# Substitutions in an antibody Fv against a DUF4829 domain-containing protein

The target is a DUF4829 domain-containing protein from Acetoanaerobium.

Target sequence: MENSEALKVLHHLEDLLKQEDNKAIYDLMTHDFKSRVGMDHYLRLEKYRLNLSLPLCLVHIYEASDEKMMLRVKQESKSDHESFANILFVKEEEMWKLSGVLT

Starting Fv, numbered sequentially along each chain: VH: QVQLVQSGAEVKKPGSSVKVSCKASGGSFSNKPISWVRQAPGQGLEYLGEVVPGSGSQNYNKKFKGRVTITADKSTSTAYMELSSLRSEDTAVYYCARNDISVEDFVYKLSYWGQGTMVTVSS VL: DVVMTQSPLSLPVTLGQPASISCRSSQSLLNMFGNNALNWFQQRPGQSPRRLIYKASTRASGVPDRFSGSGSGTDFTLKISRVEAEDVGVYYCMQLIQLLLTFGQGTKLEIK

In silico complex, binder last:
Amino acid sequence: MENSEALKVLHHLEDLLKQEDNKAIYDLMTHDFKSRVGMDHYLRLEKYRLNLSLPLCLVHIYEASDEKMMLRVKQESKSDHESFANILFVKEEEMWKLSGVLT
Amino acid sequence: QVQLVQSGAEVKKPGSSVKVSCKASGGSFSNKPISWVRQAPGQGLEYLGEVVPGSGSQNYNKKFKGRVTITADKSTSTAYMELSSLRSEDTAVYYCARNDISVEDFVYKLSYWGQGTMVTVSS
Amino acid sequence: DVVMTQSPLSLPVTLGQPASISCRSSQSLLNMFGNNALNWFQQRPGQSPRRLIYKASTRASGVPDRFSGSGSGTDFTLKISRVEAEDVGVYYCMQLIQLLLTFGQGTKLEIK
Repeated sequence: MENSEALKVLHHLEDLLKQEDNKAIYDLMTHDFKSRVGMDHYLRLEKYRLNLSLPLCLVHIYEASDEKMMLRVKQESKSDHESFANILFVKEEEMWKLSGVLT
Repeated sequence: QVQLVQSGAEVKKPGSSVKVSCKASGGSFSNKPISWVRQAPGQGLEYLGEVVPGSGSQNYNKKFKGRVTITADKSTSTAYMELSSLRSEDTAVYYCARNDISVEDFVYKLSYWGQGTMVTVSS
Repeated sequence: DVVMTQSPLSLPVTLGQPASISCRSSQSLLNMFGNNALNWFQQRPGQSPRRLIYKASTRASGVPDRFSGSGSGTDFTLKISRVEAEDVGVYYCMQLIQLLLTFGQGTKLEIK
């Protein structure tokens, strides 16, 4: 159950990243993020790209509740070292929104 | 109340290995990273890497590539750091610390530290 | 790697006087989500490090209010409004904008 929901949310983000659909990724952001960063700025500035290397593989769930879900993922690495990222989702109006990425 | 208690001091010869333990008590063990940080005499702090006990997921400082292994045993609530091919410059106090990741702020805190384990590498 | 540079490296202070420690990072610690990923630690002689400040300016639980943090982006400051004898030790900044954590060199605070 918990892993299944986490995988669905992660695969959705991964699909948007594969398509390079930055408008849809922006719509995935929290209300707080959108109040500070407009769509035009988001689309234009490189600093807002998530810099995640696909494919992503879920390796750990730090927390999963009805309101918050923090994931550790393995991402593609060009070196012989494994590469990881932490991704935070929060629930707003029954939808999971992206609230944090740490690479 | 979280406590991290480390194994005792060790004296090692160059080329050997050392394995330091870090037993956690109080609070959850499975879902918080246990990090390792060392401090050479008179020097600053240096991050070695971490393990997430529940999944076994590991992240290492590339500086120690191939020499460090960080693990956890959930049944004993104990994390381990093993450093191989020891050199004199590996002489340091080795600390374990628990990374409390705040979901509200998405920030690592390193809230709880072990007492440190002195590892001396000498001929 | 994110390089953290502290100054001064040695800070002699008279009891009861203020102290100020600077930390500079090689890249911005302000993440896209609006948080400064910067912690301050205190290490008293013979002791393990103790967290003082996280998110650049938030005091950890149990830390006296004479400790404060400020700054954003690449430049950060730890201040002690009135130094007490128990404040002797080494102070470290640490970045956590990346999973690879890095520390400043440390600032040794001494009573003169």

All structures and outcomes described here come from computation, and none has been measured.

## Heavy-chain F106Y

Heavy-chain F106Y ranks lower than the starting Fv, which remains the template, the design on which each substitution is made. In CDR-H3, F106 lies against target M70, N86, L88, G100, V101 and L102, a largely nonpolar patch. The added hydroxyl may be hard to accommodate there, but the candidate cannot be placed reliably on the target, so its contacts are unknown.

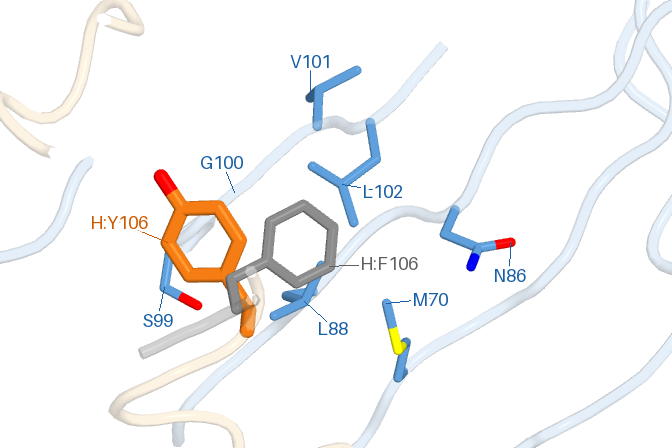
Heavy-chain F106Y beside target M70, L88 and L102, with the old side chain in gray, the new one in orange and target residues in blue. Dashes in these pictures mark polar contacts in a single prediction; only those that persist from model to model count as bonds in the text.

## Light-chain F33Y

Predicted affinity is far lower with light-chain F33Y, and the template stays the same. This CDR-L1 phenylalanine rests on target S99, G100 and V101, while its backbone hydrogen-bonds to target R36. The modelled tyrosine complex is too uncertain to show what the hydroxyl disturbs.

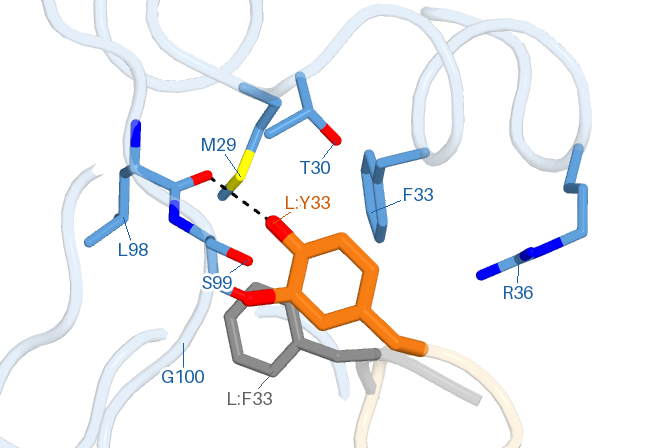
Light-chain F33Y with target F33, R36, S99 and G100.

## Heavy-chain Q58A

Heavy-chain Q58A is expected to enhance affinity and is carried forward in the template. The CDR-H2 glutamine only grazes target F84, and alanine is similarly peripheral, brushing target E82 and F84. These marginal contacts do not explain the gain, although a shorter side chain might let the loop settle more easily.

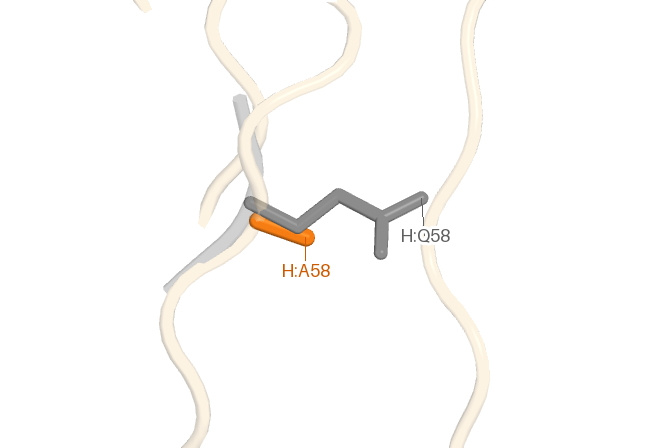
Heavy-chain Q58A, with no target residue near enough to be drawn.

## Heavy-chain F106S

Computed binding goes down sharply with heavy-chain F106S, which is not retained. In the template, the phenyl ring contacts target M70 and two strand segments, N86 to L88 and G100 to L102. Serine replaces all of this with a hydrogen bond to the backbone of target S99, and heavy-chain V103 gains contact with target L88. Neither addition appears to compensate for uncovering so much nonpolar surface.

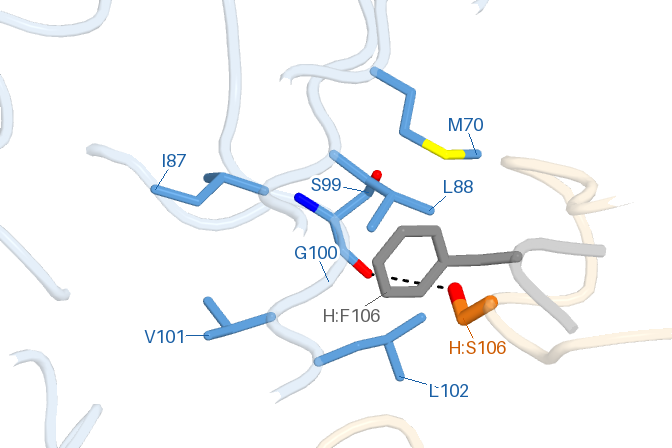
Heavy-chain F106S among target M70, L88, S99 and L102.

## Light-chain F33Y on the heavy-chain Q58A template

On the updated template, light-chain F33Y ranks lower and is set aside. Tyrosine contacts target F33, S99 and G100 and hydrogen-bonds to the backbone of target L98, S99 and G100. It gives up the phenylalanine's backbone bond to target R36 and its packing against target L98 and V101. The salt bridge from heavy-chain E104 to target K68 also disappears, suggesting that fitting the longer side chain has costs elsewhere in the interface.

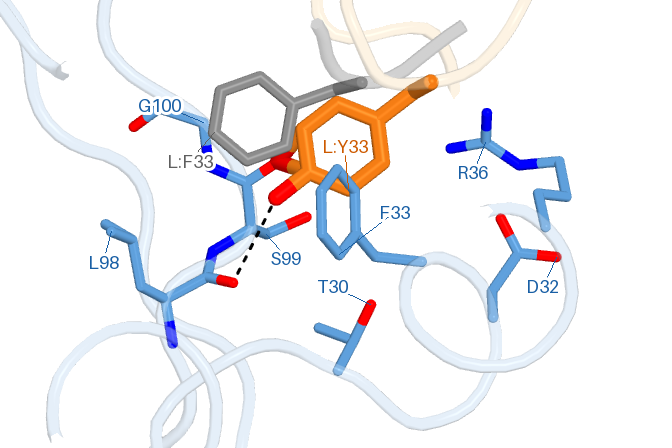
Light-chain F33Y near target F33, R36, L98, S99 and G100.

## Heavy-chain S57M

Heavy-chain S57M is predicted to be harmful, so the template keeps its serine. That CDR-H2 residue hydrogen-bonds to target R72, whereas methionine reaches target V59 and F84. Neighbouring heavy-chain S55 also loses contact with target H60. The new nonpolar contacts seem a poor exchange for a small polar residue beside the arginine.

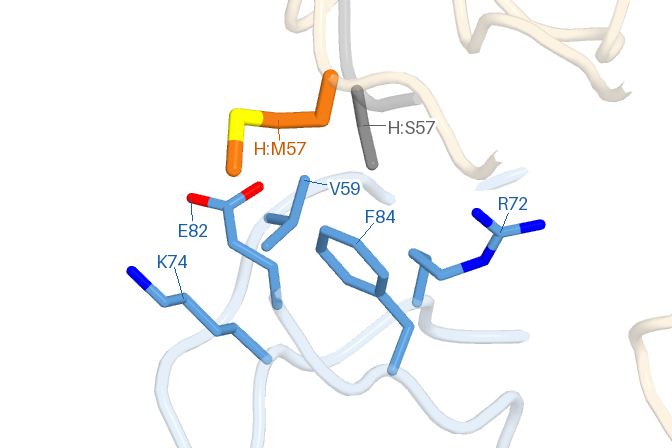
Heavy-chain S57M with target V59, R72 and F84.

## Heavy-chain E50D

Predicted affinity is about the same with heavy-chain E50D, and the template is unchanged. Both acids form a salt bridge from CDR-H2 to target R72, which probably explains why the shorter one is tolerated. Heavy-chain S57 loses its hydrogen bond to that arginine and heavy-chain K65 leaves target H81, while heavy-chain V103 gains contact with target L88.

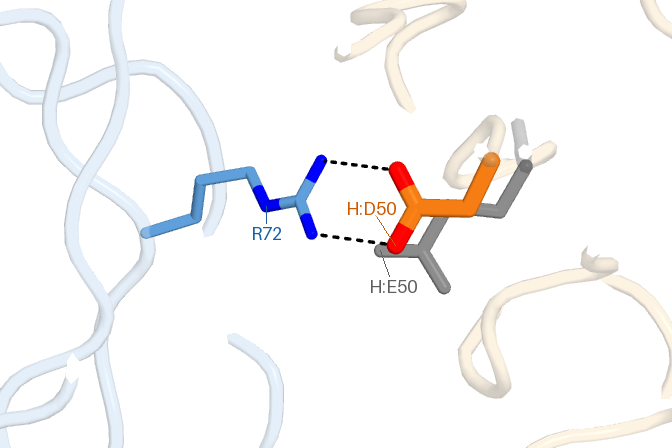
Heavy-chain E50D beside target R72.

## Heavy-chain F106W

Heavy-chain F106W is expected to reduce affinity and is not adopted. Tryptophan touches the same target residues as phenylalanine, but nearby heavy-chain Y108 exchanges its contact with target L102 for a hydrogen bond to target Y62. The larger ring may fit the patch less well and disturb its neighbour, even though its own partners are preserved.

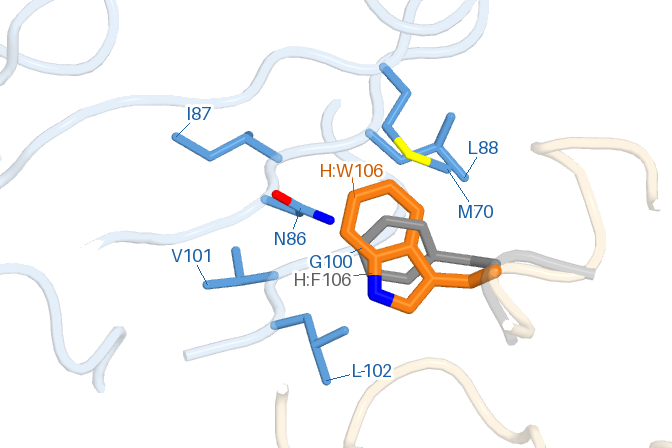
Heavy-chain F106W among target M70, N86, L88 and L102.

## Heavy-chain I101Q

The heavy-chain I101Q candidate ranks about level with the template and does not replace it. Isoleucine in CDR-H3 lies against target Y62 and M70, whereas glutamine only skims target E63. The bond from heavy-chain S57 to target R72 and the contact of heavy-chain Y108 with target L102 are also lost. The contacts do not explain why this costs so little, but the isoleucine's packing appears dispensable.

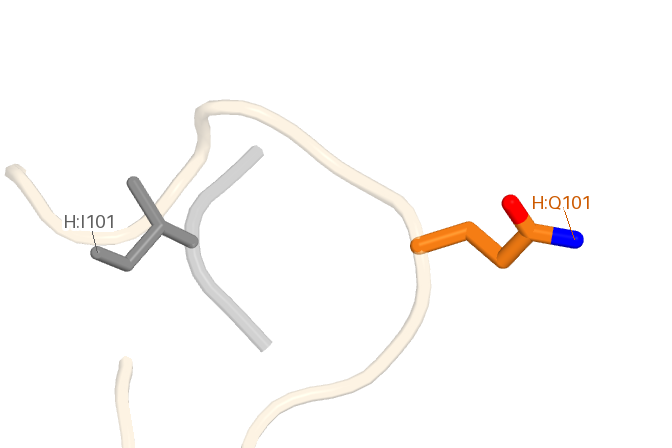
Heavy-chain I101Q, with the old binder laid onto the new pose and no target residue close enough to draw.

## Heavy-chain I101R

With heavy-chain I101R, computed binding goes down steeply, and isoleucine stays. Arginine finds no stable partner in place of target Y62 and M70, and heavy-chain Y108 again leaves target L102. Because glutamine gives up the same contacts without penalty, the likelier cause is arginine's bulk or positive charge, on a target face that already carries K68 and R72.

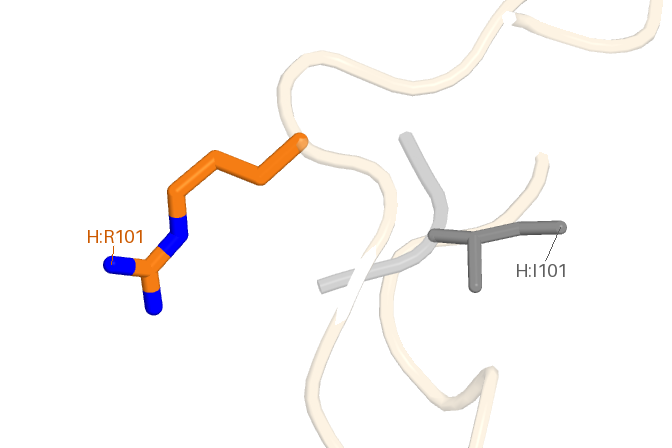
Heavy-chain I101R, with the old binder superposed on the new pose and no target residue within drawing range.

## Heavy-chain S57W

Predicted affinity is lower for heavy-chain S57W, which is dropped. Like methionine, tryptophan trades the hydrogen bond to target R72 for contact with target V59 and F84. Heavy-chain V103 also gains target L88. Since heavy-chain E50D and I101Q each lose that bond with little effect, a bulky hydrophobic side chain here may matter more than the missing bond.

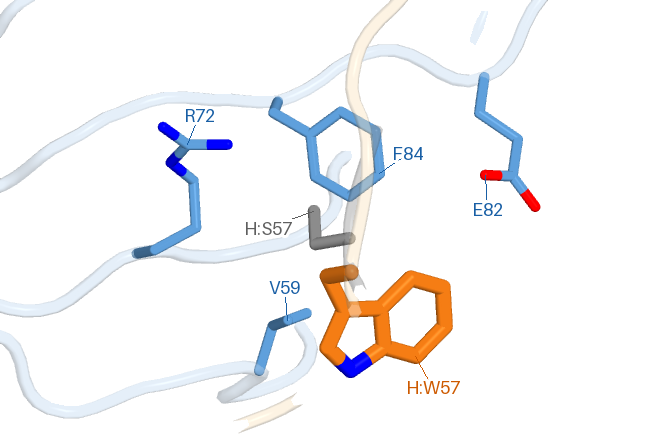
Heavy-chain S57W with target V59, R72, E82 and F84.

## Heavy-chain Y108T

Heavy-chain Y108T is predicted to be harmless, but brings no gain and is not kept. The CDR-H3 tyrosine hydrogen-bonds to target N86 and leans on target L102. Threonine makes no lasting contact with the target, and the bond from heavy-chain S57 to target R72 is lost as well. This aromatic residue seems to contribute much less than heavy-chain F106.

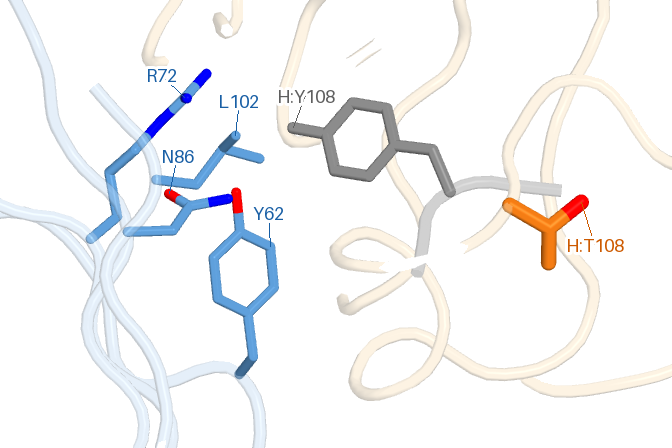
Heavy-chain Y108T near target Y62, R72, N86 and L102.

## Light-chain F33N

Computed binding goes up with light-chain F33N, which joins heavy-chain Q58A in the template. Where phenylalanine covers target L98 to V101, asparagine hydrogen-bonds to both the backbone and the side chain of target S99. Adjacent light-chain M32 takes over the backbone bond to target R36 and gains target L98 and G100, leaving target Y48 and L50. A compact amide plausibly satisfies the strand's polar groups while leaving room for methionine to cover the nonpolar surface. That could explain the contrast with tyrosine, which also makes hydrogen bonds but retains a bulky ring.

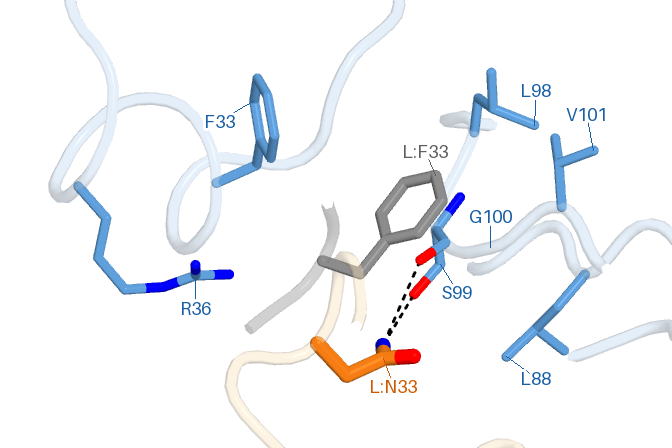
Light-chain F33N with target R36, L98, S99 and G100.

## Light-chain L96S

Light-chain L96S ranks higher, and this candidate becomes the template. Both leucine and serine at this CDR-L3 position make only glancing contact with target L102. Elsewhere, heavy-chain F106 recovers a contact with target I87 that was lost with light-chain F33N, and light-chain L99 leaves target F84. The direct contacts do not account for the gain, which may reflect better seating of the neighbouring CDR-H3.

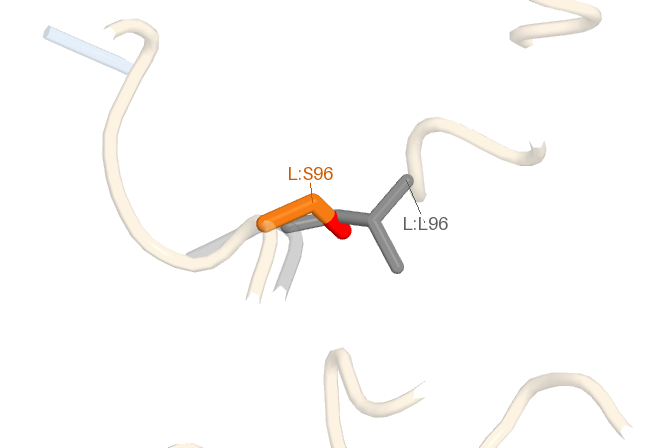
Light-chain L96S, with no target residue close enough to appear.

## Light-chain L99S

Light-chain L99S leaves computed binding essentially unchanged, and the template keeps leucine. Packing from CDR-L3 against target L102 and T103 gives way to a hydrogen bond with the backbone of target T103. Heavy-chain N59 gains a bond to the backbone of target F84, while light-chain M32 loses target F33. The polar gains may roughly offset the lost packing.

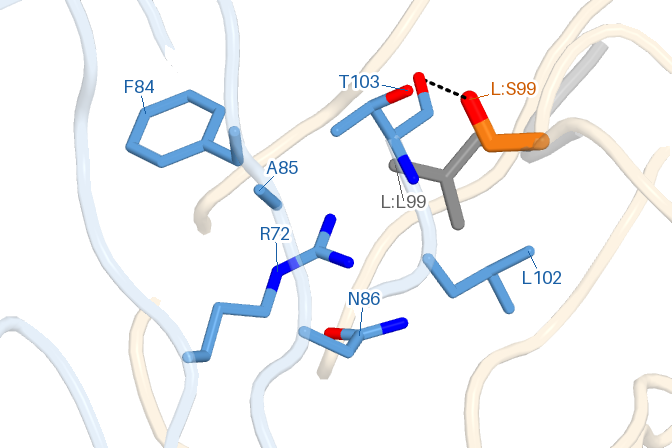
Light-chain L99S beside target F84, L102 and T103.

## Heavy-chain F106M

Heavy-chain F106M is expected to reduce affinity greatly and is not carried forward. Methionine still reaches target M70, N86, L88, G100 and V101, but misses I87 and L102. Heavy-chain Y108 also loses its hydrogen bond to target N86. Hydrophobicity alone appears insufficient, perhaps because a flexible chain cannot cover this patch as a flat, rigid ring does.

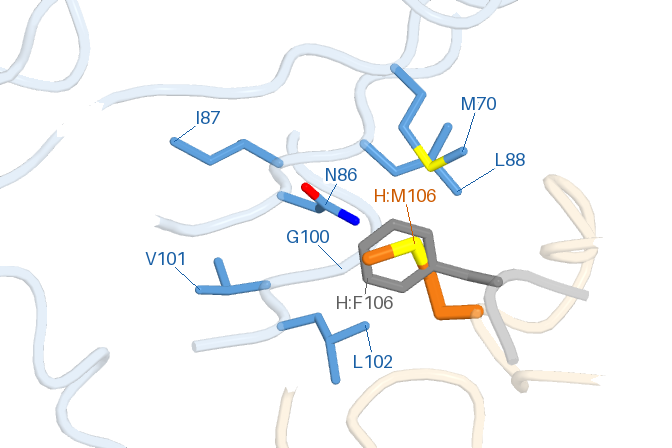
Heavy-chain F106M among target M70, N86, I87, L88 and L102.

## Light-chain N33F

Light-chain N33F, a return to the starting residue, ranks lower, so asparagine is retained. Phenylalanine regains its backbone bond to target R36 and its packing along target L98 to V101, at the expense of the hydrogen bonds to target S99. Light-chain M32 moves away from target L98 and S99 and back to Y48 and L50. This reversal supports the inference that asparagine and methionine suit the strand as a pair.

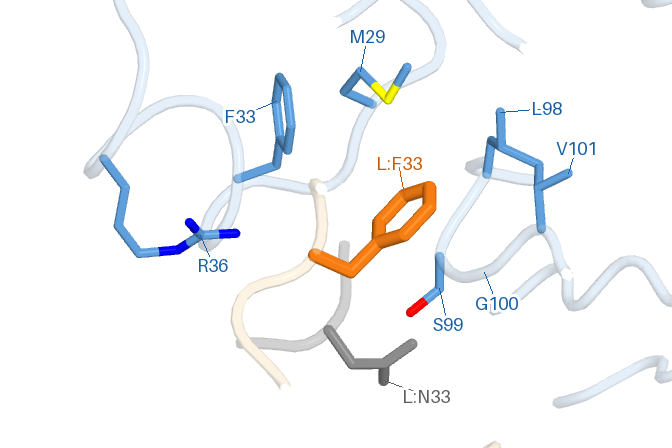
Light-chain N33F with target R36, L98, S99, G100 and V101.

## Heavy-chain Q58A with light-chain F33N/L96S

The best design overall combines heavy-chain Q58A with light-chain F33N/L96S. It ranks far higher than the starting Fv, and its interface is predicted with confidence.

Final Fv: VH: QVQLVQSGAEVKKPGSSVKVSCKASGGSFSNKPISWVRQAPGQGLEYLGEVVPGSGSANYNKKFKGRVTITADKSTSTAYMELSSLRSEDTAVYYCARNDISVEDFVYKLSYWGQGTMVTVSS VL: DVVMTQSPLSLPVTLGQPASISCRSSQSLLNMNGNNALNWFQQRPGQSPRRLIYKASTRASGVPDRFSGSGSGTDFTLKISRVEAEDVGVYYCMQSIQLLLTFGQGTKLEIK

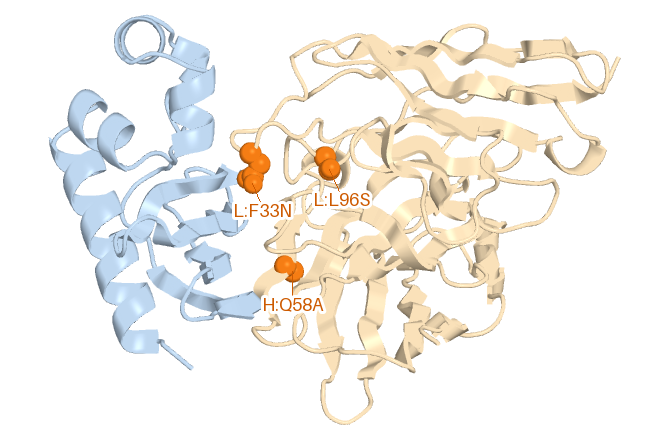
The whole final complex, with the target in pale blue, the binder in pale orange and side chains that differ from the start as orange spheres.

The predictions favor phenylalanine at heavy-chain 106, covering target M70, N86 to L88 and G100 to L102. Tyrosine and tryptophan rank lower there, and serine and methionine far lower. They also favor asparagine over an aromatic ring at light-chain 33, bonding to target S99 while light-chain M32 covers the adjacent surface. Near target R72, either acid serves at heavy-chain 50, and serine is preferred at heavy-chain 57. Alanine at heavy-chain 58 and serine at light-chain 96 are predicted to be helpful despite little direct contact.

The final model also places heavy-chain N31, P33, V52 and S55 around target H60 and Y62, and pairs heavy-chain E104 with target K68, although no candidate substitutes these positions. Heavy-chain I101Q, heavy-chain Y108T and light-chain L99S are each tolerated singly. The changes to avoid, as far as the predictions go, are replacing heavy-chain F106, putting arginine at heavy-chain 101, and placing bulky hydrophobic or aromatic side chains at heavy-chain 57 or light-chain 33.